On Holliday junction branch migration complex subunit RuvA from Acidovorax sp., the binder covered a surface of helices, loops and a few strand residues, where methionine, proline and aromatic side chains lay among serines, glycines and basic groups. The binder was a 63-residue miniprotein that met this surface with its second and third helices and the loop between them. All structures and binding effects described here were computed, not measured.

Target sequence: MIGKLTGTLLEKNPPEVLVDCHGVGYEVQVSMSTFYNLPAVGERVSLLTQFIVREDAQLLYGFGTAQERQAFRELIKISGVGPRTALSILSGMGVADLAQAVSLQEAGRLVKVPGIGKKTAERLLLELKGKLGADVGVRAHAANDNQADILQALLALGYNDKEAAAALKALPADVGVSEGIKLALKSLSK

Starting binder sequence: GREELERYEREMKERHGEDFDEFERWFMEYMRRNFPGMSDEEYLGFMRFEFEVFLEELARARQ

In silico complex, binder last:
């Protein structure tokens, strides 16, 4: 299984890119979000990948983040959601918005993506519930490294995603980790 | 280029009518807003892919 490619970006032919890894050119399909953040042709690129083998094809899908790849992996497990549809969903929402919509169970955000009707949106919310990780949506919205550390501490203490996210929102933007944990715990206690 | 994008838009509107018009309205608004600065050729590449997926999902929902 090919899980990561690092090499020289040779071609951009959306939704596909060609990456040269020591003389082997890999054709990789990417979301619009990943594509937009790619460097110029000729520069070094690193993509996390998902390799998919079918009777008639061998396909690589590429991602700029582990969170995007994990979301893709969960999406393709859903009946009626293939790799192309999963890539389209990630292009039409982005992983942060998808994770937030799932965490908050907001079907209305999913139906705005063309091709996703109400029944499909409800199935996505049901099948993805708890699958994108307890902290994925909250981590995607953490503003800085200190907030990420504070979040980890709150989750380790047993607070859920909603409680931790609310506590993070209440913190001063420049708070240190130790002080931030203390303030967050005060806001979460009676 | 721009000419190929416009040709594709005309062909898809002729072939698929309102299904393409609905898709294109969303695509242009969302993608240009969120991914500005991509070339017309790059937009066309993603538009072809996304519209193909849209048609596949529409067919699945109707069958």
């Amino acid at each position: 299984m090919i899980g990561k490619l690092t090499g020289t970006l040779l071609e951009k032919n959306p939704p596909e890119v060609l990456v040269d890894c020591h003389g082997v050119g890999y054709e990789v399909q990417v979301s619009m979000s990943t594509f937009y953040n790619l460097p110029a042709v000729g520069e070094r690129v690193s993509l996390l990948t998902q390799f998919i083998v079918r009777e008639d094809a061998q396909l690589l899908y590429g991602f700029g983040t582990a969170q995007e790849r994990q979301a893709f992996r969960e999406l393709i497990k859903i009946s009626g959601v293939g790799p192309r549809t999963a890539l389209s969903i990630l292009s039409g929402m982005g992983v942060a918005d998808l994770a937030q919509a799932v965490s908050l169970q907001e079907a209305g955000r999913l139906v705005k993506v063309p091709g996703i009707g109400k029944k499909t949106a409800e199935r996505l919310l049901l099948e993805l519930k708890g699958k994108l990780g307890a902290d994925v949506g909250v981590r995607a919205h953490a503003a800085n490294d200190n907030q990420a550390d504070i979040l980890q501490a709150l989750l380790a203490l047993g607070y859920n995603d909603k409680e931790a996210a609310a506590a993070l929102k209440a913190l001063p933007a420049d708070v240190g980790v130790s002080e931030g944990i203390k303030l967050a715990l005060k806001s979460l206690s009676k | 280029g721009r000419e190929e994008l416009e040709r594709y838009e005309r062909e898809m509107k002729e072939r698929h009518g309102e299904d393409f018009d609905e898709f294109e309205r969303w695509f242009m608004e969302y993608m240009r807003r969120n991914f500005p600065g991509m070339s017309d050729e790059e937009y066309l590449g993603f538009m072809r892919f996304e519209f193909e997926v849209f048609l596949e999902e529409l067919a699945r929902a109707r069958q």

The first variant, F35Y, added a hydroxyl to a binder loop residue that rested against the target's Met32, Ser33 and Tyr36. The prediction was that it did essentially nothing to binding. Tyr35 kept those contacts and formed a hydrogen bond to the backbone of target Ser33, which may only have repaid the cost of taking the hydroxyl out of water. The starting design was retained.

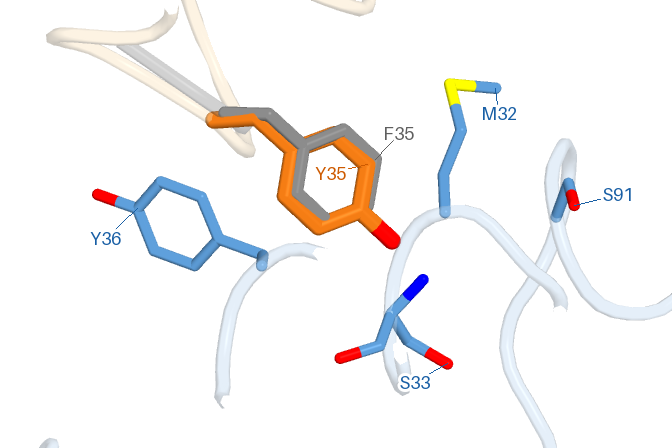
F35Y beside target Met32, Ser33, Tyr36 and Ser91, with the old side chain in gray, the new one in orange and target residues in blue. These views use one predicted model apiece and draw its polar contacts as dashes; the text goes by what most predictions agree on, which may be fewer bonds.

G45M placed a side chain on the third helix where glycine had only grazed the target's Pro14 and Pro15. In predicted binding, this variant underperformed the starting design. Met45 lay against target Asn13 and Pro14, so the added contact brought no benefit, perhaps because the helix passed too close to accommodate it comfortably.

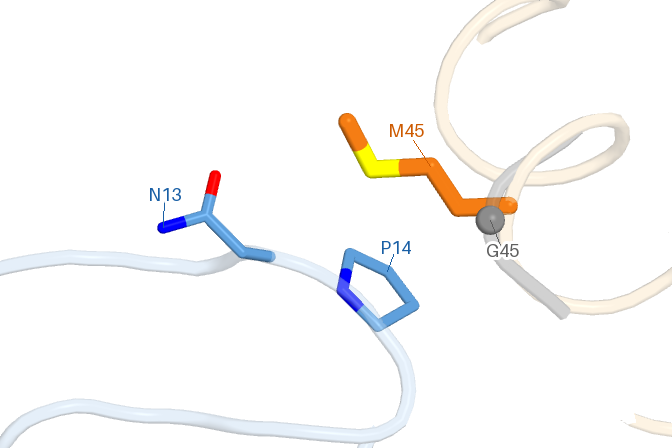
G45M with target Asn13 and Pro14.

W26D put aspartate in place of a second-helix tryptophan that covered the target's Gly92 and Pro114. Modelled binding dropped. Asp26 scarcely reached Pro114, and the binder's Phe54 lost its contact with that proline too. A short, charged side chain was probably a poor cover for this nonpolar patch.

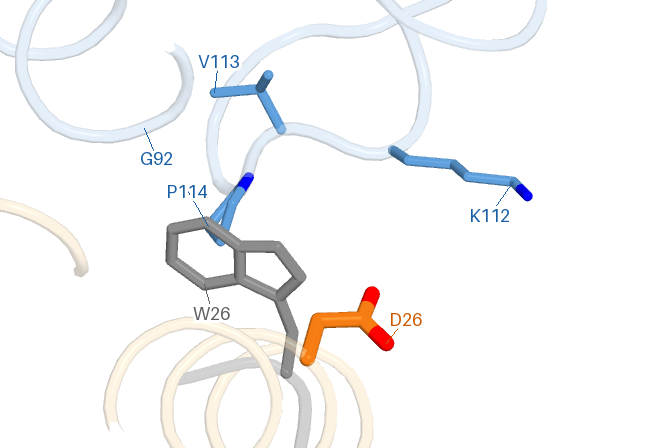
W26D with target Gly92, Lys112, Val113 and Pro114.

P36V replaced a binder loop proline whose backbone made a hydrogen bond to the target's Tyr36. The predicted outcome was a loss of affinity. The bond survived, but binder Met38 lost contact with target Phe35 and Tyr36, suggesting that valine shifted the loop unfavorably in this design.

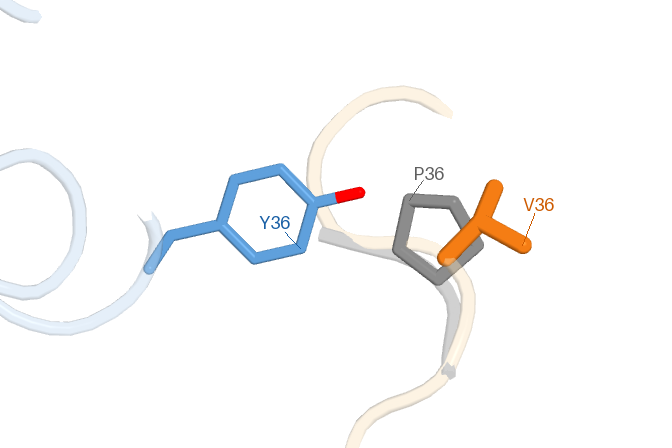
P36V with target Tyr36.

V53Y enlarged a third-helix residue that sat against the target's Arg84 and Ser88. The model indicated severely impaired binding. Tyr53 reached target Thr85, Ser88 and Gly115 and bonded to the Gly115 backbone, but binder Glu50 lost its hydrogen bond to Ser88 and binder Phe49 left target Leu87. The ring was probably too large for the site and disturbed the seating of the helix.

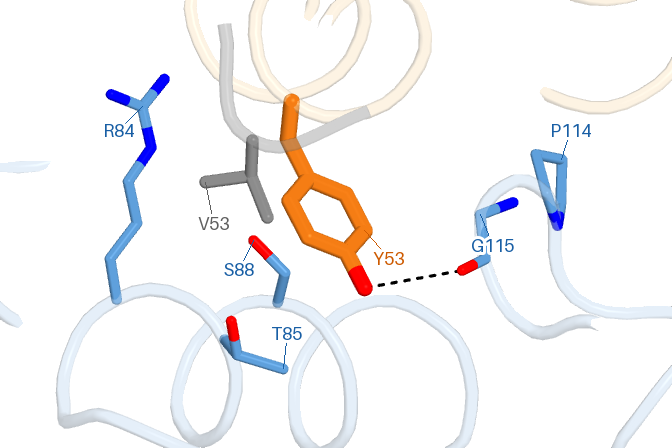
V53Y with target Arg84, Thr85, Ser88, Pro114 and Gly115.

E41R and E57M came together on the third helix. Glu41 had no steady partner, while Glu57 touched the target's Thr85 and Gly115 and made a hydrogen bond to Thr85. In short, better binding was expected, and this became the best design so far. Arg41 formed hydrogen bonds to target Asn13 and the backbone of Lys12, and Met57 still lay against Thr85 and Gly115. Either the new polar contacts or the removal of charge from a packed position could have helped, but their shares could not be separated.

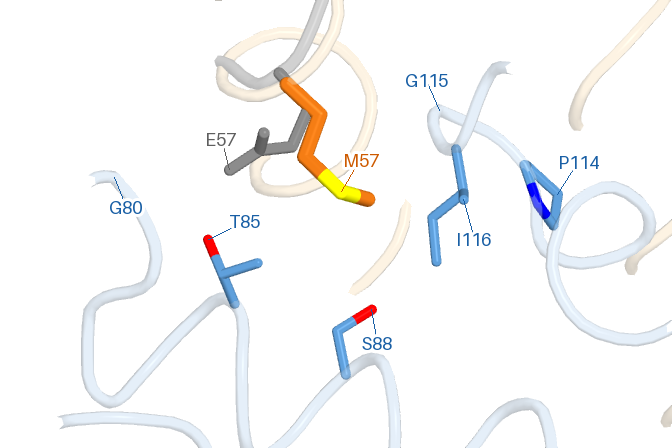
E57M with target residues including Thr85, Ser88, Gly115 and Ile116.

On that design, G45L and R60S changed two third-helix residues in only glancing contact, Gly45 with the target's Pro14 and Pro15 and Arg60 with its Gly80. The pair was predicted to reduce binding and was set aside. Leu45 pressed on target Asn13 and Pro14, Ser60 had no lasting contact, and binder Phe46 lost touch with target Ser31. The resemblance to G45M pointed to bulk at position 45, although a cost from serine could not be excluded.

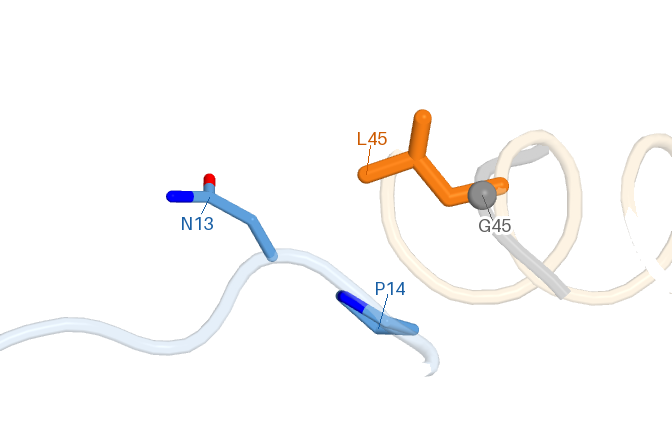
G45L with target Asn13 and Pro14.

The next variant combined W26L, F35Y and M57E. Binder Trp26 had covered target Gly92 and Pro114 and bonded to the Lys112 backbone, binder Phe35 had met target Met32, Ser33 and Tyr36, and binder Met57 had met target Thr85 and Gly115. Predicted binding fell far below that of the best design so far. Leu26 kept only Pro114, Tyr35 bonded to the target backbone at Ser33 and Ser91, and Glu57 traded its packing for a hydrogen bond to target Thr120. Binder Arg41 also lost its hydrogen bonds. The returning charge at position 57 was a plausible cause, though it was not tested alone.

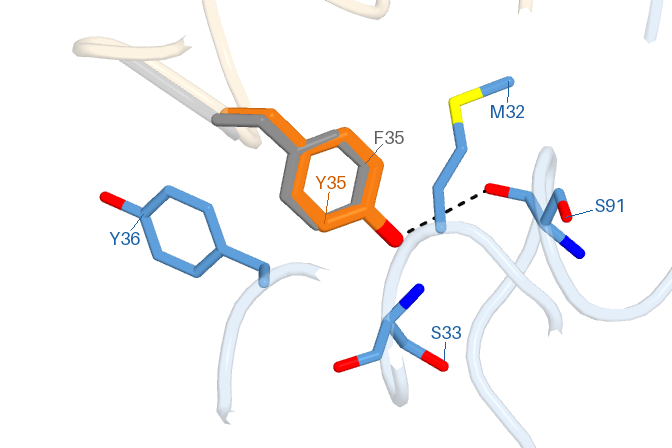
F35Y with target Met32, Ser33, Tyr36 and Ser91.

Y30I, F35Y and E42D spanned both helices and the loop. Binder Tyr30 had touched target Met32, Ser91 and Gly92 and bonded to the backbone from Ser91 to Met93. The binder's Phe35 had its earlier partners, and its Glu42 lay on the target's Pro14 and Phe35. Modelled binding rose slightly, and all three substitutions were carried forward. Ile30 retained only Gly92, Asp42 kept glutamate's contacts, and Tyr35 added packing against target Ser91 and bonds to the Ser33 and Ser91 backbones. The new tyrosine may have taken over part of the old one's role, but no single substitution could be credited.

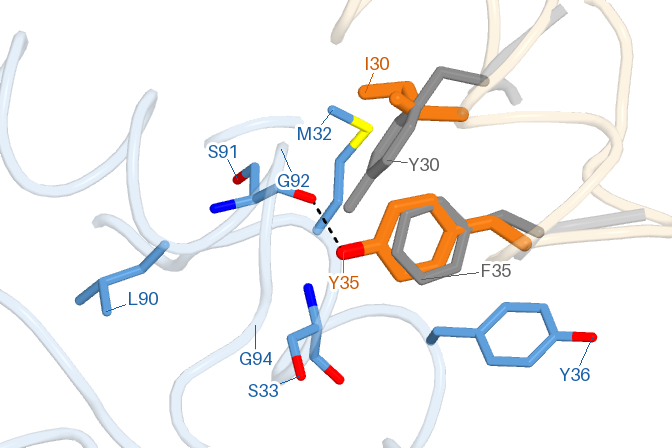
F35Y and Y30I with target residues including Met32, Ser33, Tyr36, Ser91 and Gly92.

W26L was then made alone, replacing a tryptophan that now lay across the target's Gly92, Val113 and Pro114. A gain of affinity was predicted, making this the best design so far. Leu26 settled against target Lys112 and Pro114, and the binder's Phe23 and Ile30 also reached that proline. Unlike aspartate, leucine kept the patch nonpolar, and its modest size probably let its neighbors close in. Its presence in the earlier three-substitution variant had thus been a poor guide to its effect here.

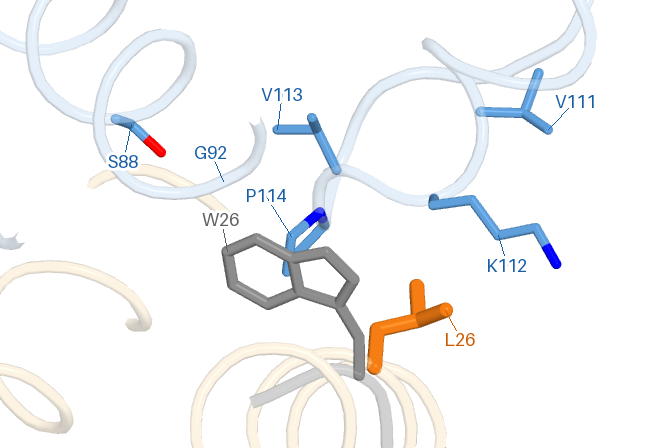
W26L with target residues including Gly92, Lys112, Val113 and Pro114.

D19E and D21I altered second-helix positions with no steady target contact, while the accompanying Y35F removed the hydroxyl bonded to the target backbone at Ser33 and Ser91. The model indicated essentially unaltered binding, and the substitutions were not kept. Binder Phe35 lost those bonds and the Ser91 contact but still met target Met32, Ser33 and Tyr36. As in the first variant, the hydroxyl appeared to matter little.

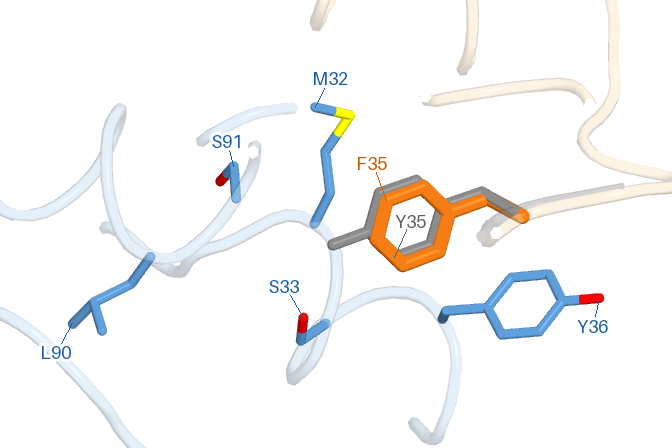
Y35F with target Met32, Ser33, Tyr36, Leu90 and Ser91.

M57W introduced a large ring where the binder's methionine touched target Thr85 and Gly115. In brief, slightly worse binding was expected. Trp57 kept both partners and added target Thr120, so the contacts did not explain the decline. Flexible methionine may simply have fitted more easily.

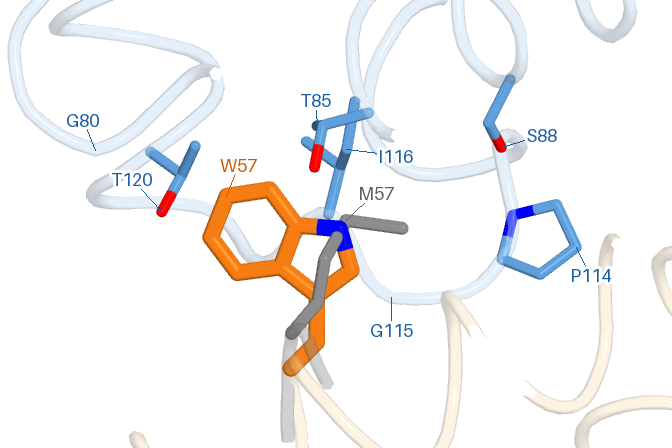
M57W with target residues including Thr85, Gly115, Ile116 and Thr120.

R60Y replaced an arginine near the end of the third helix that by now rested on the target's Gly80 and bonded to its backbone. The predicted effect on binding was negligible, and arginine stayed. Tyr60 kept the packing without the hydrogen bond, which suggested that this peripheral bond was worth little.

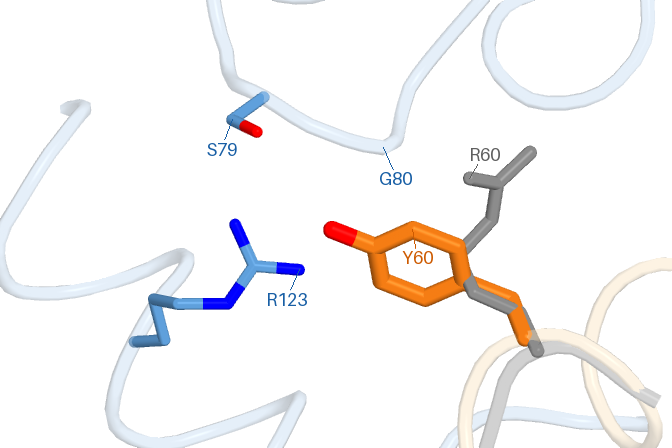
R60Y with target Ser79, Gly80 and Arg123.

P36I returned to the binder loop proline whose backbone bonded to target Tyr36. Its predicted binding paralleled that of the best design so far, which was retained. Ile36 preserved the bond, as valine had. Binder Met38 had already stopped packing on the target in this design, which might explain why a similar branched residue carried a cost earlier but none here.

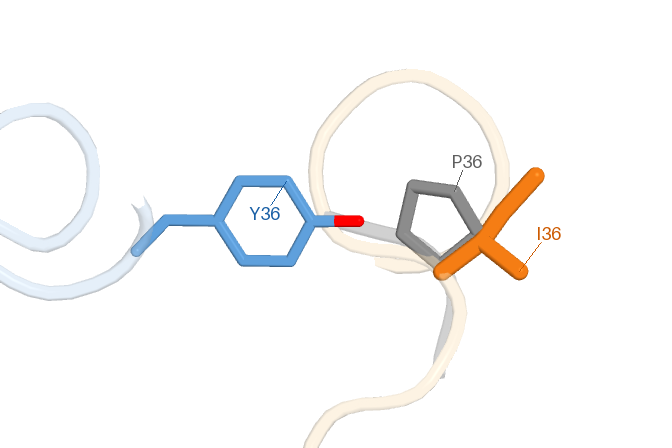
P36I with target Tyr36.

E50T and R60M were paired on the third helix. Glu50 had touched the target's Met32 and Ser88 and made a hydrogen bond to Ser88, while Arg60 held target Gly80. Modelled binding held steady, and neither substitution was adopted. Thr50 only brushed target Met32, Ser88 and Pro114, and Met60 lay on Gly80 without a bond. Either the lost interactions contributed little, or new contacts from binder Val53 to target Thr85 and from binder Met57 to target Ile116 made up for them.

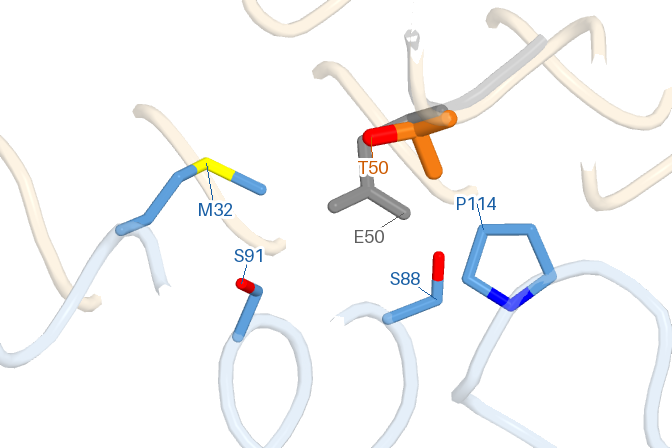
E50T with target Met32, Ser88, Ser91 and Pro114.

L26V and F46L shrank two nonpolar binder residues. Leu26 had met the target's Lys112 and Pro114, and Phe46, on the third helix, had nestled among the target's Pro14, Pro15, Ser31, Met32 and Phe35. The predicted outcome was a large loss of affinity. Val26 kept only Pro114, and Leu46 no longer reached Ser31 or Phe35. Binder Phe23 also left target Pro114, and binder Ile30 left target Gly92. Both sites were probably underfilled, though the loss could not be divided between them.

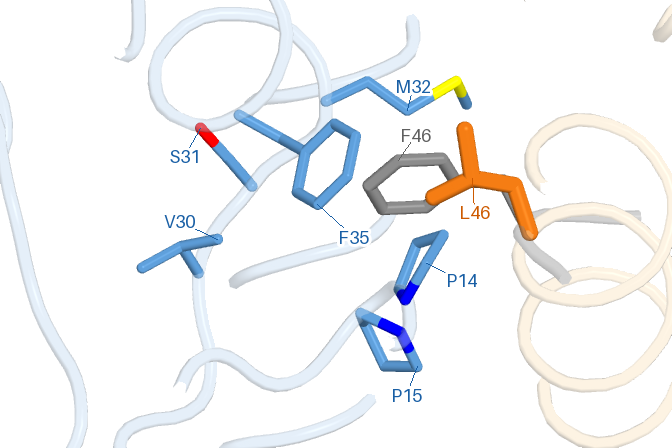
F46L with target Pro14, Pro15, Val30, Ser31, Met32 and Phe35.

The best design overall was the one produced by the lone W26L substitution. It differed from the start by W26L, Y30I, F35Y, E41R, E42D and E57M, and it was predicted to bind far better, with a confidently modelled interface.

Final binder sequence: GREELERYEREMKERHGEDFDEFERLFMEIMRRNYPGMSDRDYLGFMRFEFEVFLEMLARARQ

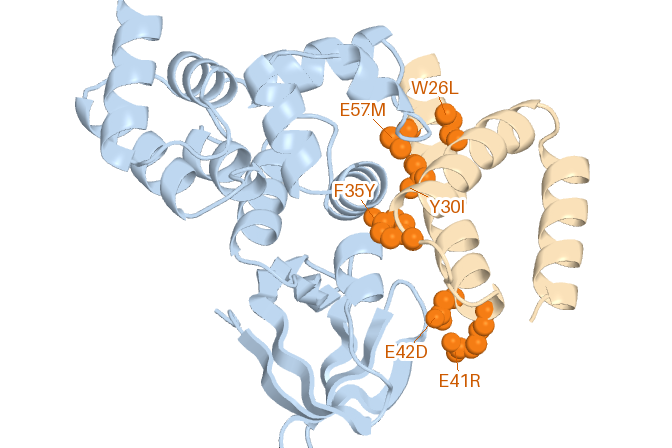
The whole final complex, with the target in pale blue, the binder in pale orange and the side chains that differ from the start as orange spheres.

Against this target, the predictions favored nonpolar side chains sized to their sites. Around target Met32 and the prolines at 14 and 15, the interface rested on binder Phe27, Met31, Phe46 and Phe49, with either phenylalanine or tyrosine at position 35. Target Pro114 was best served by leucine at binder position 26, accompanied by Phe23, Ile30 and Phe54. Along the target helix bearing Arg84, Thr85 and Ser88, the favored design had a compact valine at 53 and a flexible methionine at 57. Its polar contacts included binder Arg41 beside target Lys12 and Asn13, and salt bridges from binder Glu52 and Glu56 to Arg84, although none of these was tested in isolation.

The predictions disfavored bulk at binder positions 45 and 53, aspartate at 26, shrinking 26 and 46 together and, mildly, tryptophan at 57. Proline at 36 was never bettered, and the hydrogen bonds from positions 35, 50 and 60 appeared dispensable. Overall, they favored preserving the fit of both helices over adding further contacts.